The chemical problem at this site is one of mixed surfaces: aromatic and aliphatic side chains lie among acids and bases, and a binder has to suit them all at once. The target is an NADPH-dependent FMN reductase-like domain-containing protein from Bacillota, and the binder is a 64-residue minibinder. All structures and binding effects here come from computation, not measurement.

Target sequence: MKTLIFTGTPRKNGDTMALVKELISHLQGEYKIVNAYDCNIKPCIDCRYCWENSGCAVKDEMQEVYDYIEKCDNVIIASPLYFSELTGPLLSVTSRFQTYYCAKFIRKVKPIEKEKKGGVILVGGGDGSIDKAYSTAKILLKDVNCTEIAPVVYSHNTDKVPSKNDIEALAAVRELANFFNEK

Starting binder: HENYTDDELEEMVFFYRLRLRNAKARAHKGGPKARQAFESLLAEYKAFLAEMGLEEDLSEFDFN

Folding the sequences together gives this model.
Amino acid sequence: MKTLIFTGTPRKNGDTMALVKELISHLQGEYKIVNAYDCNIKPCIDCRYCWENSGCAVKDEMQEVYDYIEKCDNVIIASPLYFSELTGPLLSVTSRFQTYYCAKFIRKVKPIEKEKKGGVILVGGGDGSIDKAYSTAKILLKDVNCTEIAPVVYSHNTDKVPSKNDIEALAAVRELANFFNEK
Amino acid sequence: HENYTDDELEEMVFFYRLRLRNAKARAHKGGPKARQAFESLLAEYKAFLAEMGLEEDLSEFDFN
């Protein structure tokens, strides 16, 4: 089993990564982490190469990510909330999914054959709405052919209770691992 | 042309806004050519919205 994890946080030991580490400790098979704050991946430049061709013309680390997407079973988006949305660097990296959008709407072809399971982990310092960020994350997961998406894992009020101590979020992360580990 | 579902329209709007966000960032760092590319894409998005009968807040794409 192969799992791809996009993380949208600059903090290696912060609340988002605490939940990702908990997930990984229960997850079967291999995983790949794409850290949006620590990668050599440019945003989409709107060159329109993918209007007529499969793949992307920008030759950076995203090419290895495309190869992993082709073969992986699961995709996860894990991010803190920033102005009720995914973080800017995470949106920048995932803008490279434009080639899958173009395949679907412009070239009218299926770019990814393997159906996948999807998951979303969101972290907020307060009790703000997650609806916009969750909607964004679901669009991105569907674009890479996630046909089953688990209930969102949301850890909130992390300014008062760190995610590593959020009993409900940790239990939800273990349920997310069970969802991926099921055949 | 095709009739798009509500979900498909939501996805198309999302990717237009994402492209515009990246083009605006390039225009802030680049010269007149990057600014023109952003303005052209914004005009394309406005035309798409009008064609589909959609209303969206465009204030995020005020260049100033």
């Amino acid at each position: 089993m192969k799992t791809l994890i996009f993380t949208g946080t600059p903090r290696k030991n912060g609340d988002t990564m605490a939940l990702v580490k908990e997930l990984i400790s229960h997850l079967q098979g291999e995983y790949k982490i794409v850290n949006a704050y620590d990668c050599n991946i440019k945003p989409c430049i709107d060159c329109r190469y993918c209007w007529e061709n499969s793949g992307c013309a920008v030759k950076d680390e995203m090419q290895e990510v495309y190869d992993y997407i082709e073969k992986c079973d699961n995709v996860i988006i894990a991010s803190p909330l920033y102005f009720s949305e995914l973080t800017g660097p995470l949106l920048s990296v995932t803008s490279r999914f434009q080639t899958y959008y173009c395949a679907k709407f412009i070239r009218k072809v299926k770019p990814i054959e393997k159906e996948k399971k999807g998951g979303v982990i969101l972290v907020g310092g307060g009790d703000g709405s997650i609806d916009k960020a969750y909607s964004t994350a679901k669009i991105l997961l569907k674009d890479v052919n996630c046909t089953e998406i688990a209930p969102v894992v949301y850890s909130h009020n992390t300014d008062k209770v760190p995610s590593k101590n959020d009993i409900e979020a940790l239990a939800a992360v273990r349920e997310l691992a069970n969802f991926f580990n099921e055949k | 042309h095709e009739n798009y579902t509500d979900d498909e329209l939501e996805e198309m709007v999302f990717f237009y806004r994402l492209r515009l966000r990246n083009a605006k960032a390039r225009a802030h760092k680049g010269g007149p050519k990057a600014r023109q590319a952003f303005e052209s894409l914004l005009a394309e998005y406005k035309a798409f919205l009008a064609e589909m009968g959609l209303e969206e807040d465009l204030s995020e794409f005020d260049f100033n």

Each mutant alters the parent sequence, meaning the best binder so far.

## Mutant 1

Would a mutant with isoleucine in place of Val13, leucine in place of Phe14 and aspartate in place of Asn22 bind less well than the parent sequence?

Prediction: Yes, far less well, with no reliable pose. In the parent's first helix, Val13 has no steady partner, Phe14 rests on target Thr136, Ile139 and Leu140, and Asn22 hydrogen-bonds to target Ser95. Aspartate might put a poorly compensated charge there, but no mutation can be singled out.

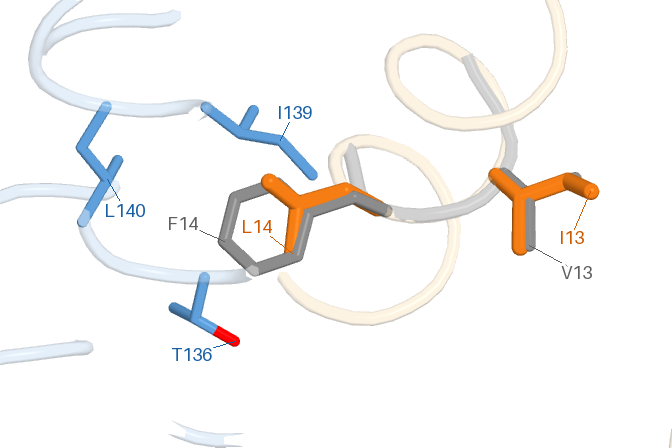
Leucine at 14 and isoleucine at 13, overlaid on the parent's pose near target Thr136, Ile139 and Leu140, with old side chains gray, new ones orange and target residues blue. Dashes in these pictures mark polar contacts in a single prediction; the text follows the consensus of the predictions, so the two can differ.

## Mutant 2

How does binding shift, if at all, with threonine in place of Glu11?

Prediction: It shifts sharply upward, and this becomes the parent sequence. Both side chains lie against target Tyr101, Phe105 and Ile139. Glutamate also pairs with target Lys104 but sits close to the acidic Asp143. Removing that repulsion, and a charge from a greasy patch, probably outweighs losing the salt bridge and binder Tyr4's contact with Phe105.

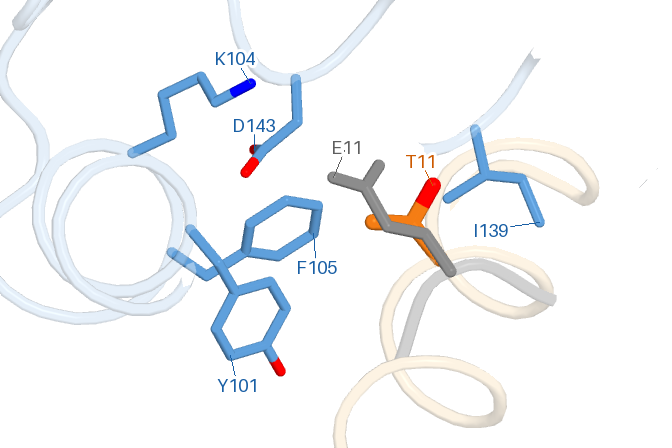
Threonine in place of Glu11, with target Tyr101, Lys104, Phe105, Ile139 and Asp143.

## Mutant 3

True or false: relative to the parent sequence, tyrosine in place of Phe15 would favor binding.

Prediction: False; it would disfavor binding. Either ring, projecting from the first helix, meets target Phe97, Gln98, Tyr101 and Asp143. Tyrosine adds a hydrogen bond to Asp143, which may not repay the cost of stripping water from its hydroxyl.

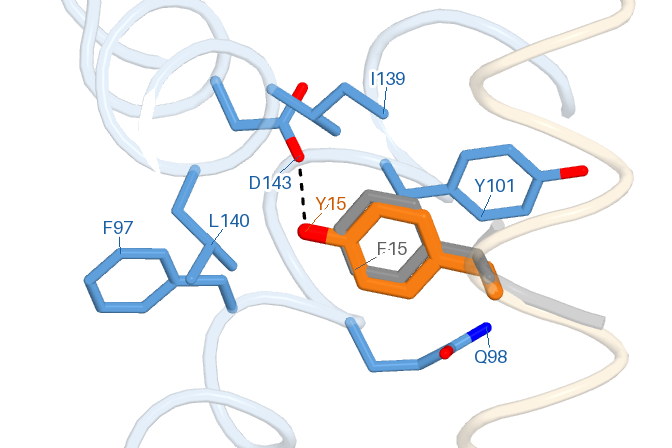
Tyrosine in place of Phe15, with target Phe97, Gln98, Tyr101 and Asp143.

## Mutant 4

Do phenylalanine in place of Glu8, lysine in place of Arg26 and leucine in place of Glu44 damage the interface?

Prediction: Yes, binding likely suffers badly, and no dependable pose emerges. The parent's Glu8 touches target Phe105, its Arg26 touches target Ile45, and its Glu44, on the second helix, pairs with target Arg48. Leucine cannot make that salt bridge, though the other mutations may matter as much.

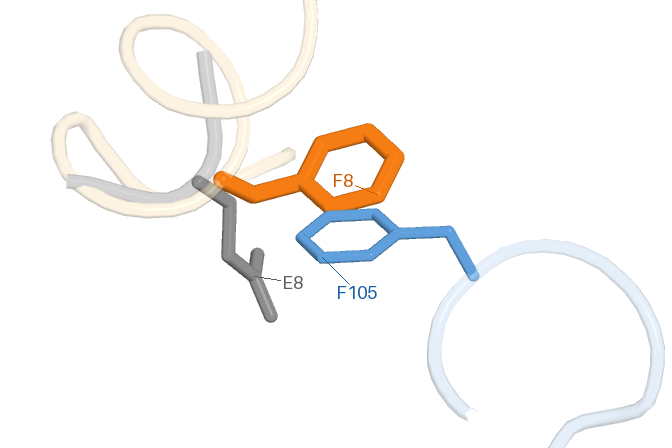
Phenylalanine in place of Glu8, overlaid on the parent's pose beside target Phe105.

## Mutant 5

Would a mutant with leucine in place of both Glu8 and Phe14, and lysine in place of Arg19, bind less well?

Prediction: Yes, much less well, and its placement is uncertain. The parent's Arg19 forms a salt bridge with target Asp46 and leans on Gln98, near the like-charged Arg48. Lysine keeps the charge but lacks arginine's broad hydrogen-bonding head. Its effect cannot be separated from those of the leucines.

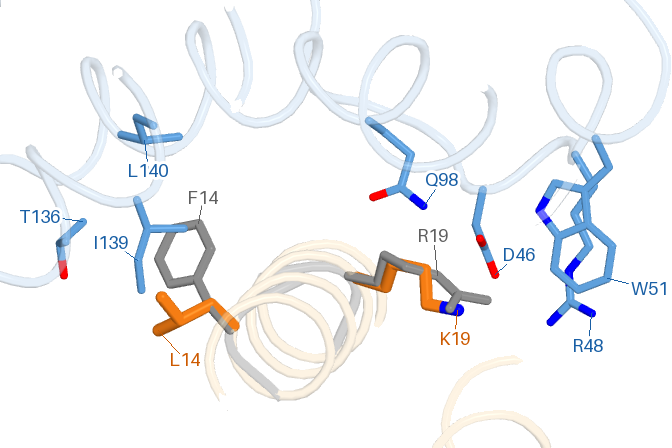
Lysine at 19 and leucine at 14, overlaid on the parent's pose with target Asp46, Arg48, Gln98, Thr136, Ile139 and Leu140.

## Mutant 6

What happens to binding with tryptophan in place of Glu2, glutamine in place of Met12 and isoleucine in place of Leu18?

Prediction: It falls steeply, leaving no trustworthy pose. The parent's Glu2 pairs with target Lys108, Met12 lies on target Tyr101 and Phe105, and Leu18 meets target Leu91 and Ser95. Polar glutamine or beta-branched isoleucine could spoil that packing, but neither is tested alone.

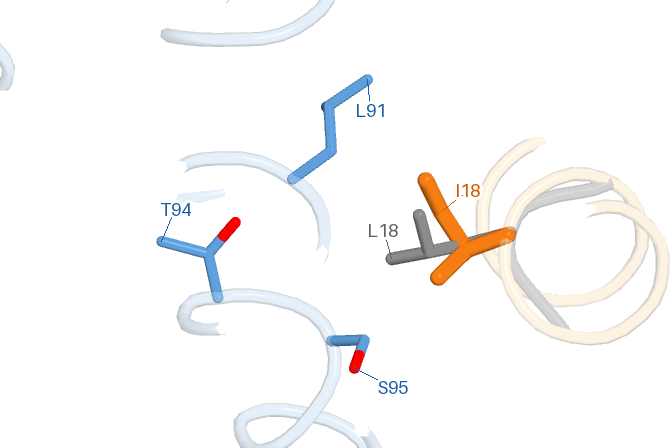
Isoleucine in place of Leu18, overlaid on the parent's pose near target Leu91, Thr94 and Ser95.

## Mutant 7

True or false: serine in place of Thr5 would favor binding.

Prediction: False; binding would be essentially unaffected, so the parent stays. Neither residue, in the loop before the first helix, keeps a steady hold on the target, so the lost methyl group probably matters little.

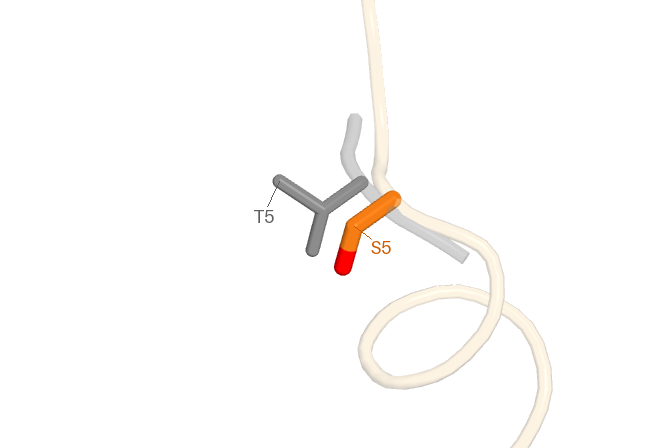
Serine in place of Thr5, with no target residue near enough to draw.

## Mutant 8

Is the interface harmed by aspartate in place of Tyr4, valine in place of Glu8 and histidine in place of Arg19?

Prediction: Yes, binding likely suffers severely, with no credible pose. The parent's Tyr4 has no lasting contact, while Glu8 touches target Phe105. Histidine, shorter than arginine and mostly neutral, seems ill suited to pairing with target Asp46, but any of these mutations could be responsible.

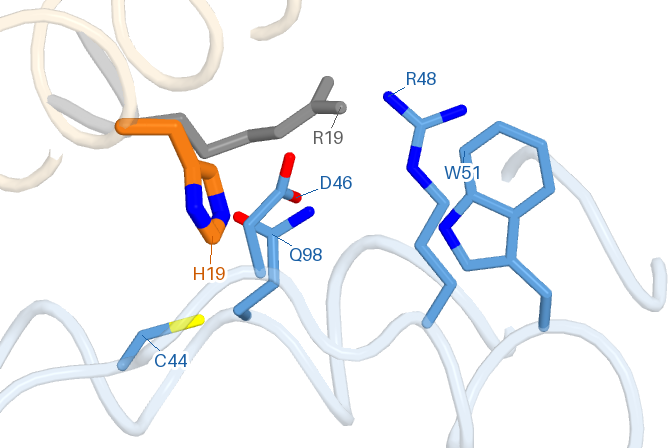
Histidine in place of Arg19, overlaid on the parent's pose near target Asp46, Arg48 and Gln98.

## Mutant 9

Would a mutant with threonine in place of Glu2 bind less well than the parent sequence?

Prediction: No, about as well, and the parent is kept. Glutamate's salt bridge to target Lys108 disappears, and threonine finds no partner. An ion pair on a loop at the chain's end is probably too exposed to contribute much.

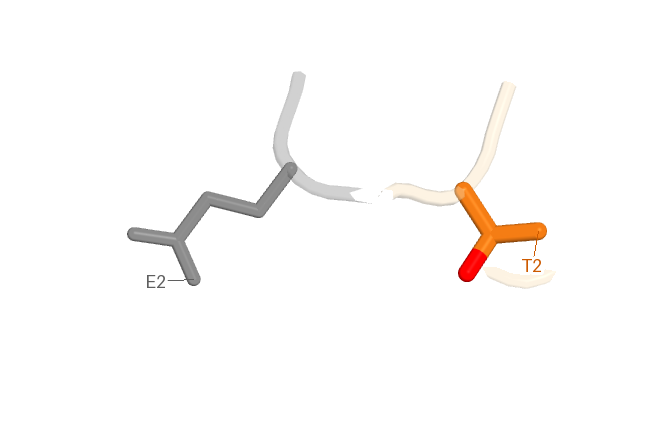
Threonine in place of Glu2, with the parent overlaid on the new pose and no target residue within drawing range.

## Mutant 10

Which way does binding move with phenylalanine in place of Arg19, methionine in place of Arg21 and glutamine in place of Glu44?

Prediction: It moves far downward, and the pose is unresolved. The parent's Arg21 only grazes target Leu91. Neutral residues at 19 and 44 cannot form the salt bridges to target Asp46 and Arg48, a plausible but unisolated cause.

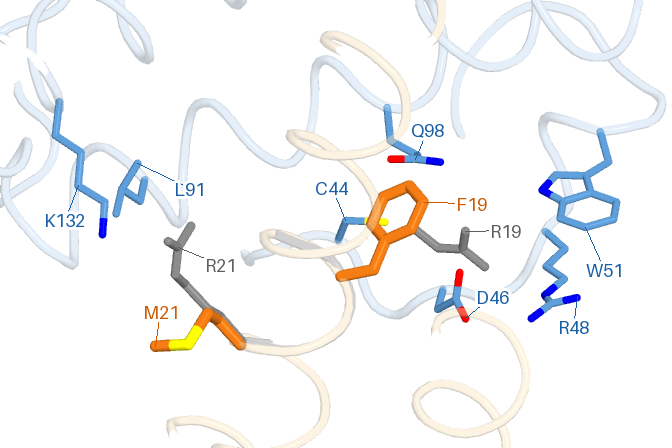
Phenylalanine at 19 and methionine at 21, overlaid on the parent's pose with target Asp46, Arg48, Leu91, Gln98 and Lys132.

## Mutant 11

True or false: aspartate in place of Glu10, tyrosine in place of Phe14 and valine in place of Leu18 would favor binding.

Prediction: False; they would strongly disfavor it. Tyrosine keeps phenylalanine's partners, but aspartate loses the hydrogen bond to target Ser135 and only brushes Ile139. Valine leaves target Leu91 and just skims Ser95 and Gln98. Binder Arg19 gains target Trp51, while binder Asn22, Arg26 and Glu44 let go of Ser95, Ile45 and Arg48, respectively. The shorter side chains may unseat the helix, though the blame cannot be divided.

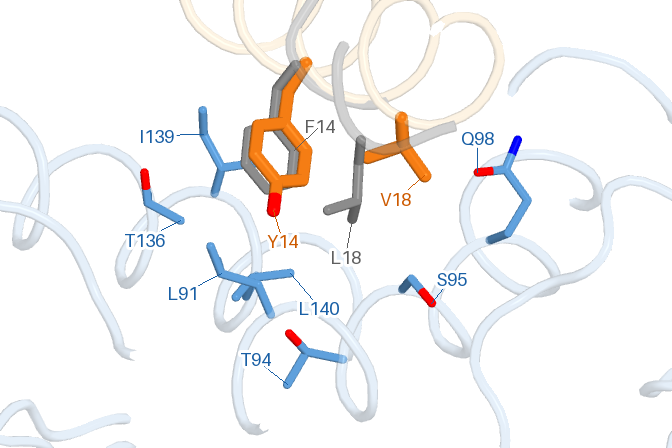
Tyrosine at 14 and valine at 18, with target Leu91, Ser95, Gln98, Thr136, Ile139 and Leu140.

## Mutant 12

Does asparagine in place of Tyr4 damage the interface?

Prediction: Yes, binding likely suffers greatly. Neither loop residue steadily touches the target. Binder Glu2 loses its salt bridge to target Lys108, but mutant 9 gives that up harmlessly, so the contacts do not explain this result.

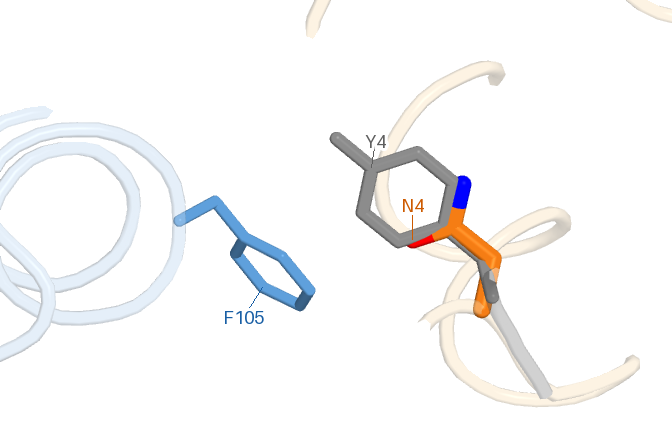
Asparagine in place of Tyr4, near target Phe105.

## Mutant 13

Would a mutant with glutamate in place of Asp7, aspartate in place of Glu8 and isoleucine in place of Leu20 bind less well?

Prediction: No, about as well, and the parent stands. Glu7 reaches target Lys142, where aspartate has no partner. Asp8 keeps target Phe105 and adds a salt bridge to Lys104, binder Tyr4 regains Phe105, and position 20 remains uninvolved. The new ion pairs may be worth little in water, or their benefit may be offset.

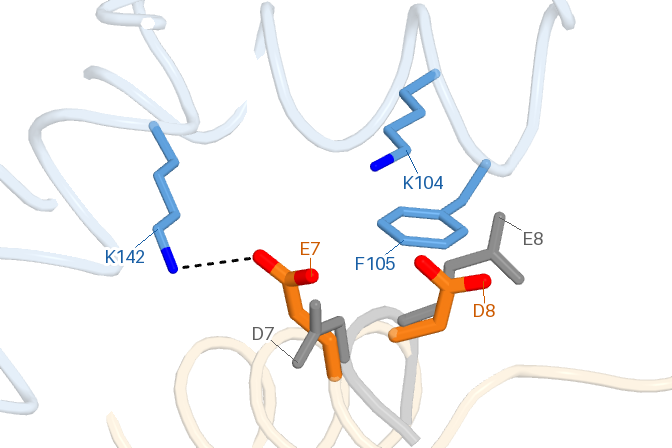
Aspartate at 8 and glutamate at 7, with target Lys104, Phe105 and Lys142.

## Mutant 14

How does binding respond, if at all, to serine in place of Leu41?

Prediction: It drops sharply. Leucine, on the second helix, only lightly touches target Asp46 and Arg48, and serine only Asp46. Binder Leu18 loses target Leu91, and binder Arg19 is no longer close to Arg48. Leu41 may brace the helices, so that a small polar replacement disturbs the binding face indirectly.

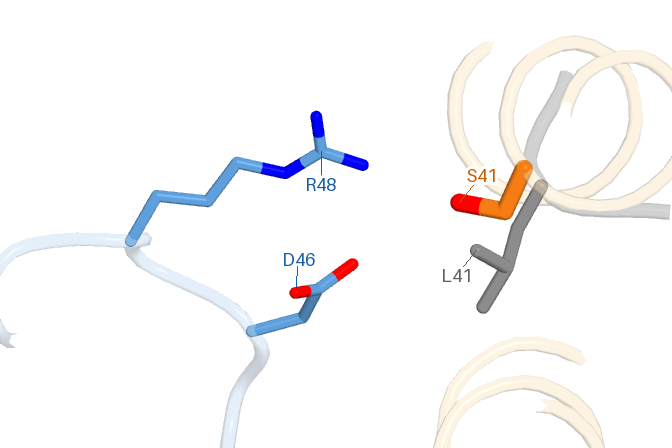
Serine in place of Leu41, with target Asp46 and Arg48.

## Mutant 15

True or false: glutamine in place of Glu2, glutamate in place of Asp7 and leucine in place of Phe14 would favor binding.

Prediction: True, and these mutations are carried forward. Gln2 gives up target Lys108, Glu7 pairs with target Lys142, and Leu14 keeps target Thr136, Ile139 and Leu140. Binder Asn22 gains target Pro43, binder Glu10 loses Ser135 and Ile139, and binder Arg17 nears the like-charged Lys132. Leucine may fit its patch better, but no mutation earns the credit alone. Its presence here does suggest that mutants 1 and 5 falter through their other mutations.

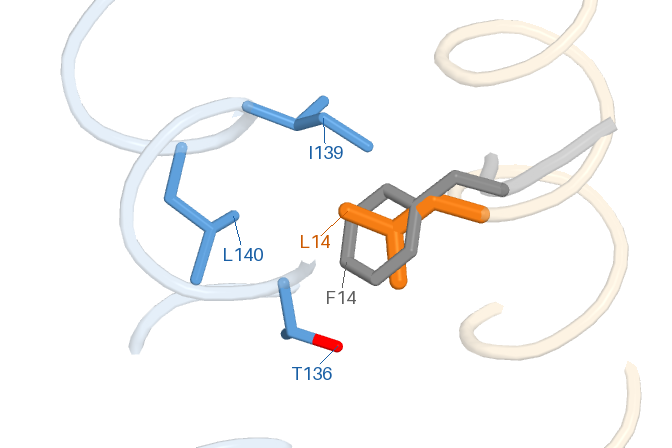
Leucine in place of Phe14, with target Thr136, Ile139 and Leu140.

## What the target wants

The best design is mutant 15, which carries Gln2, Glu7, Thr11 and Leu14 and is predicted to bind far better than the starting binder.

Final binder: HQNYTDEELETMVLFYRLRLRNAKARAHKGGPKARQAFESLLAEYKAFLAEMGLEEDLSEFDFN

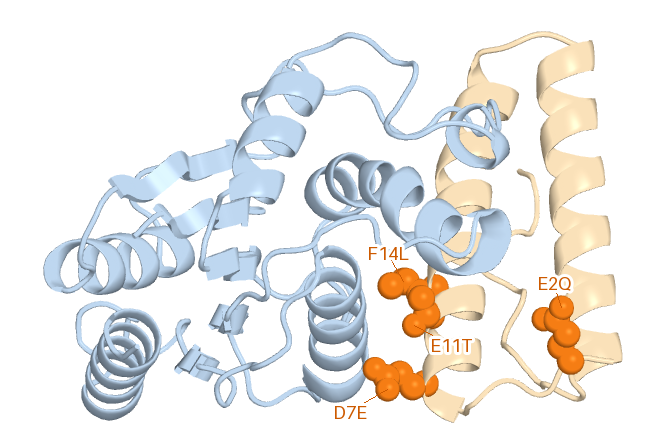
The final complex, with the target pale blue, the binder pale orange and side chains that differ from the start as orange spheres.

The predictions favor a largely nonpolar face on the binder's first helix. The clearest gain is small, neutral threonine at 11, against target Tyr101, Phe105 and Ile139, and phenylalanine is preferred to tyrosine at 15. The best design also sets Met12 on the target's aromatic rings, Leu14 on Ile139 and Leu140, and Leu18 on Leu91.

Polar residues flank this face. Binder Glu7, Arg19 and Glu44 pair with target Lys142, Asp46 and Arg48, respectively, while binder Asn22 and Arg26 hydrogen-bond to the target backbone around Cys44, and Asn22 also to Ser95. These positions are changed only in combination, so their individual worth is uncertain.

Binder positions 2 and 5 tolerate the substitutions tested singly. The predictions argue against an acid at 11, against counting on extra polar contacts for affinity, and against small polar replacements for Tyr4 or Leu41, however little those residues touch the target.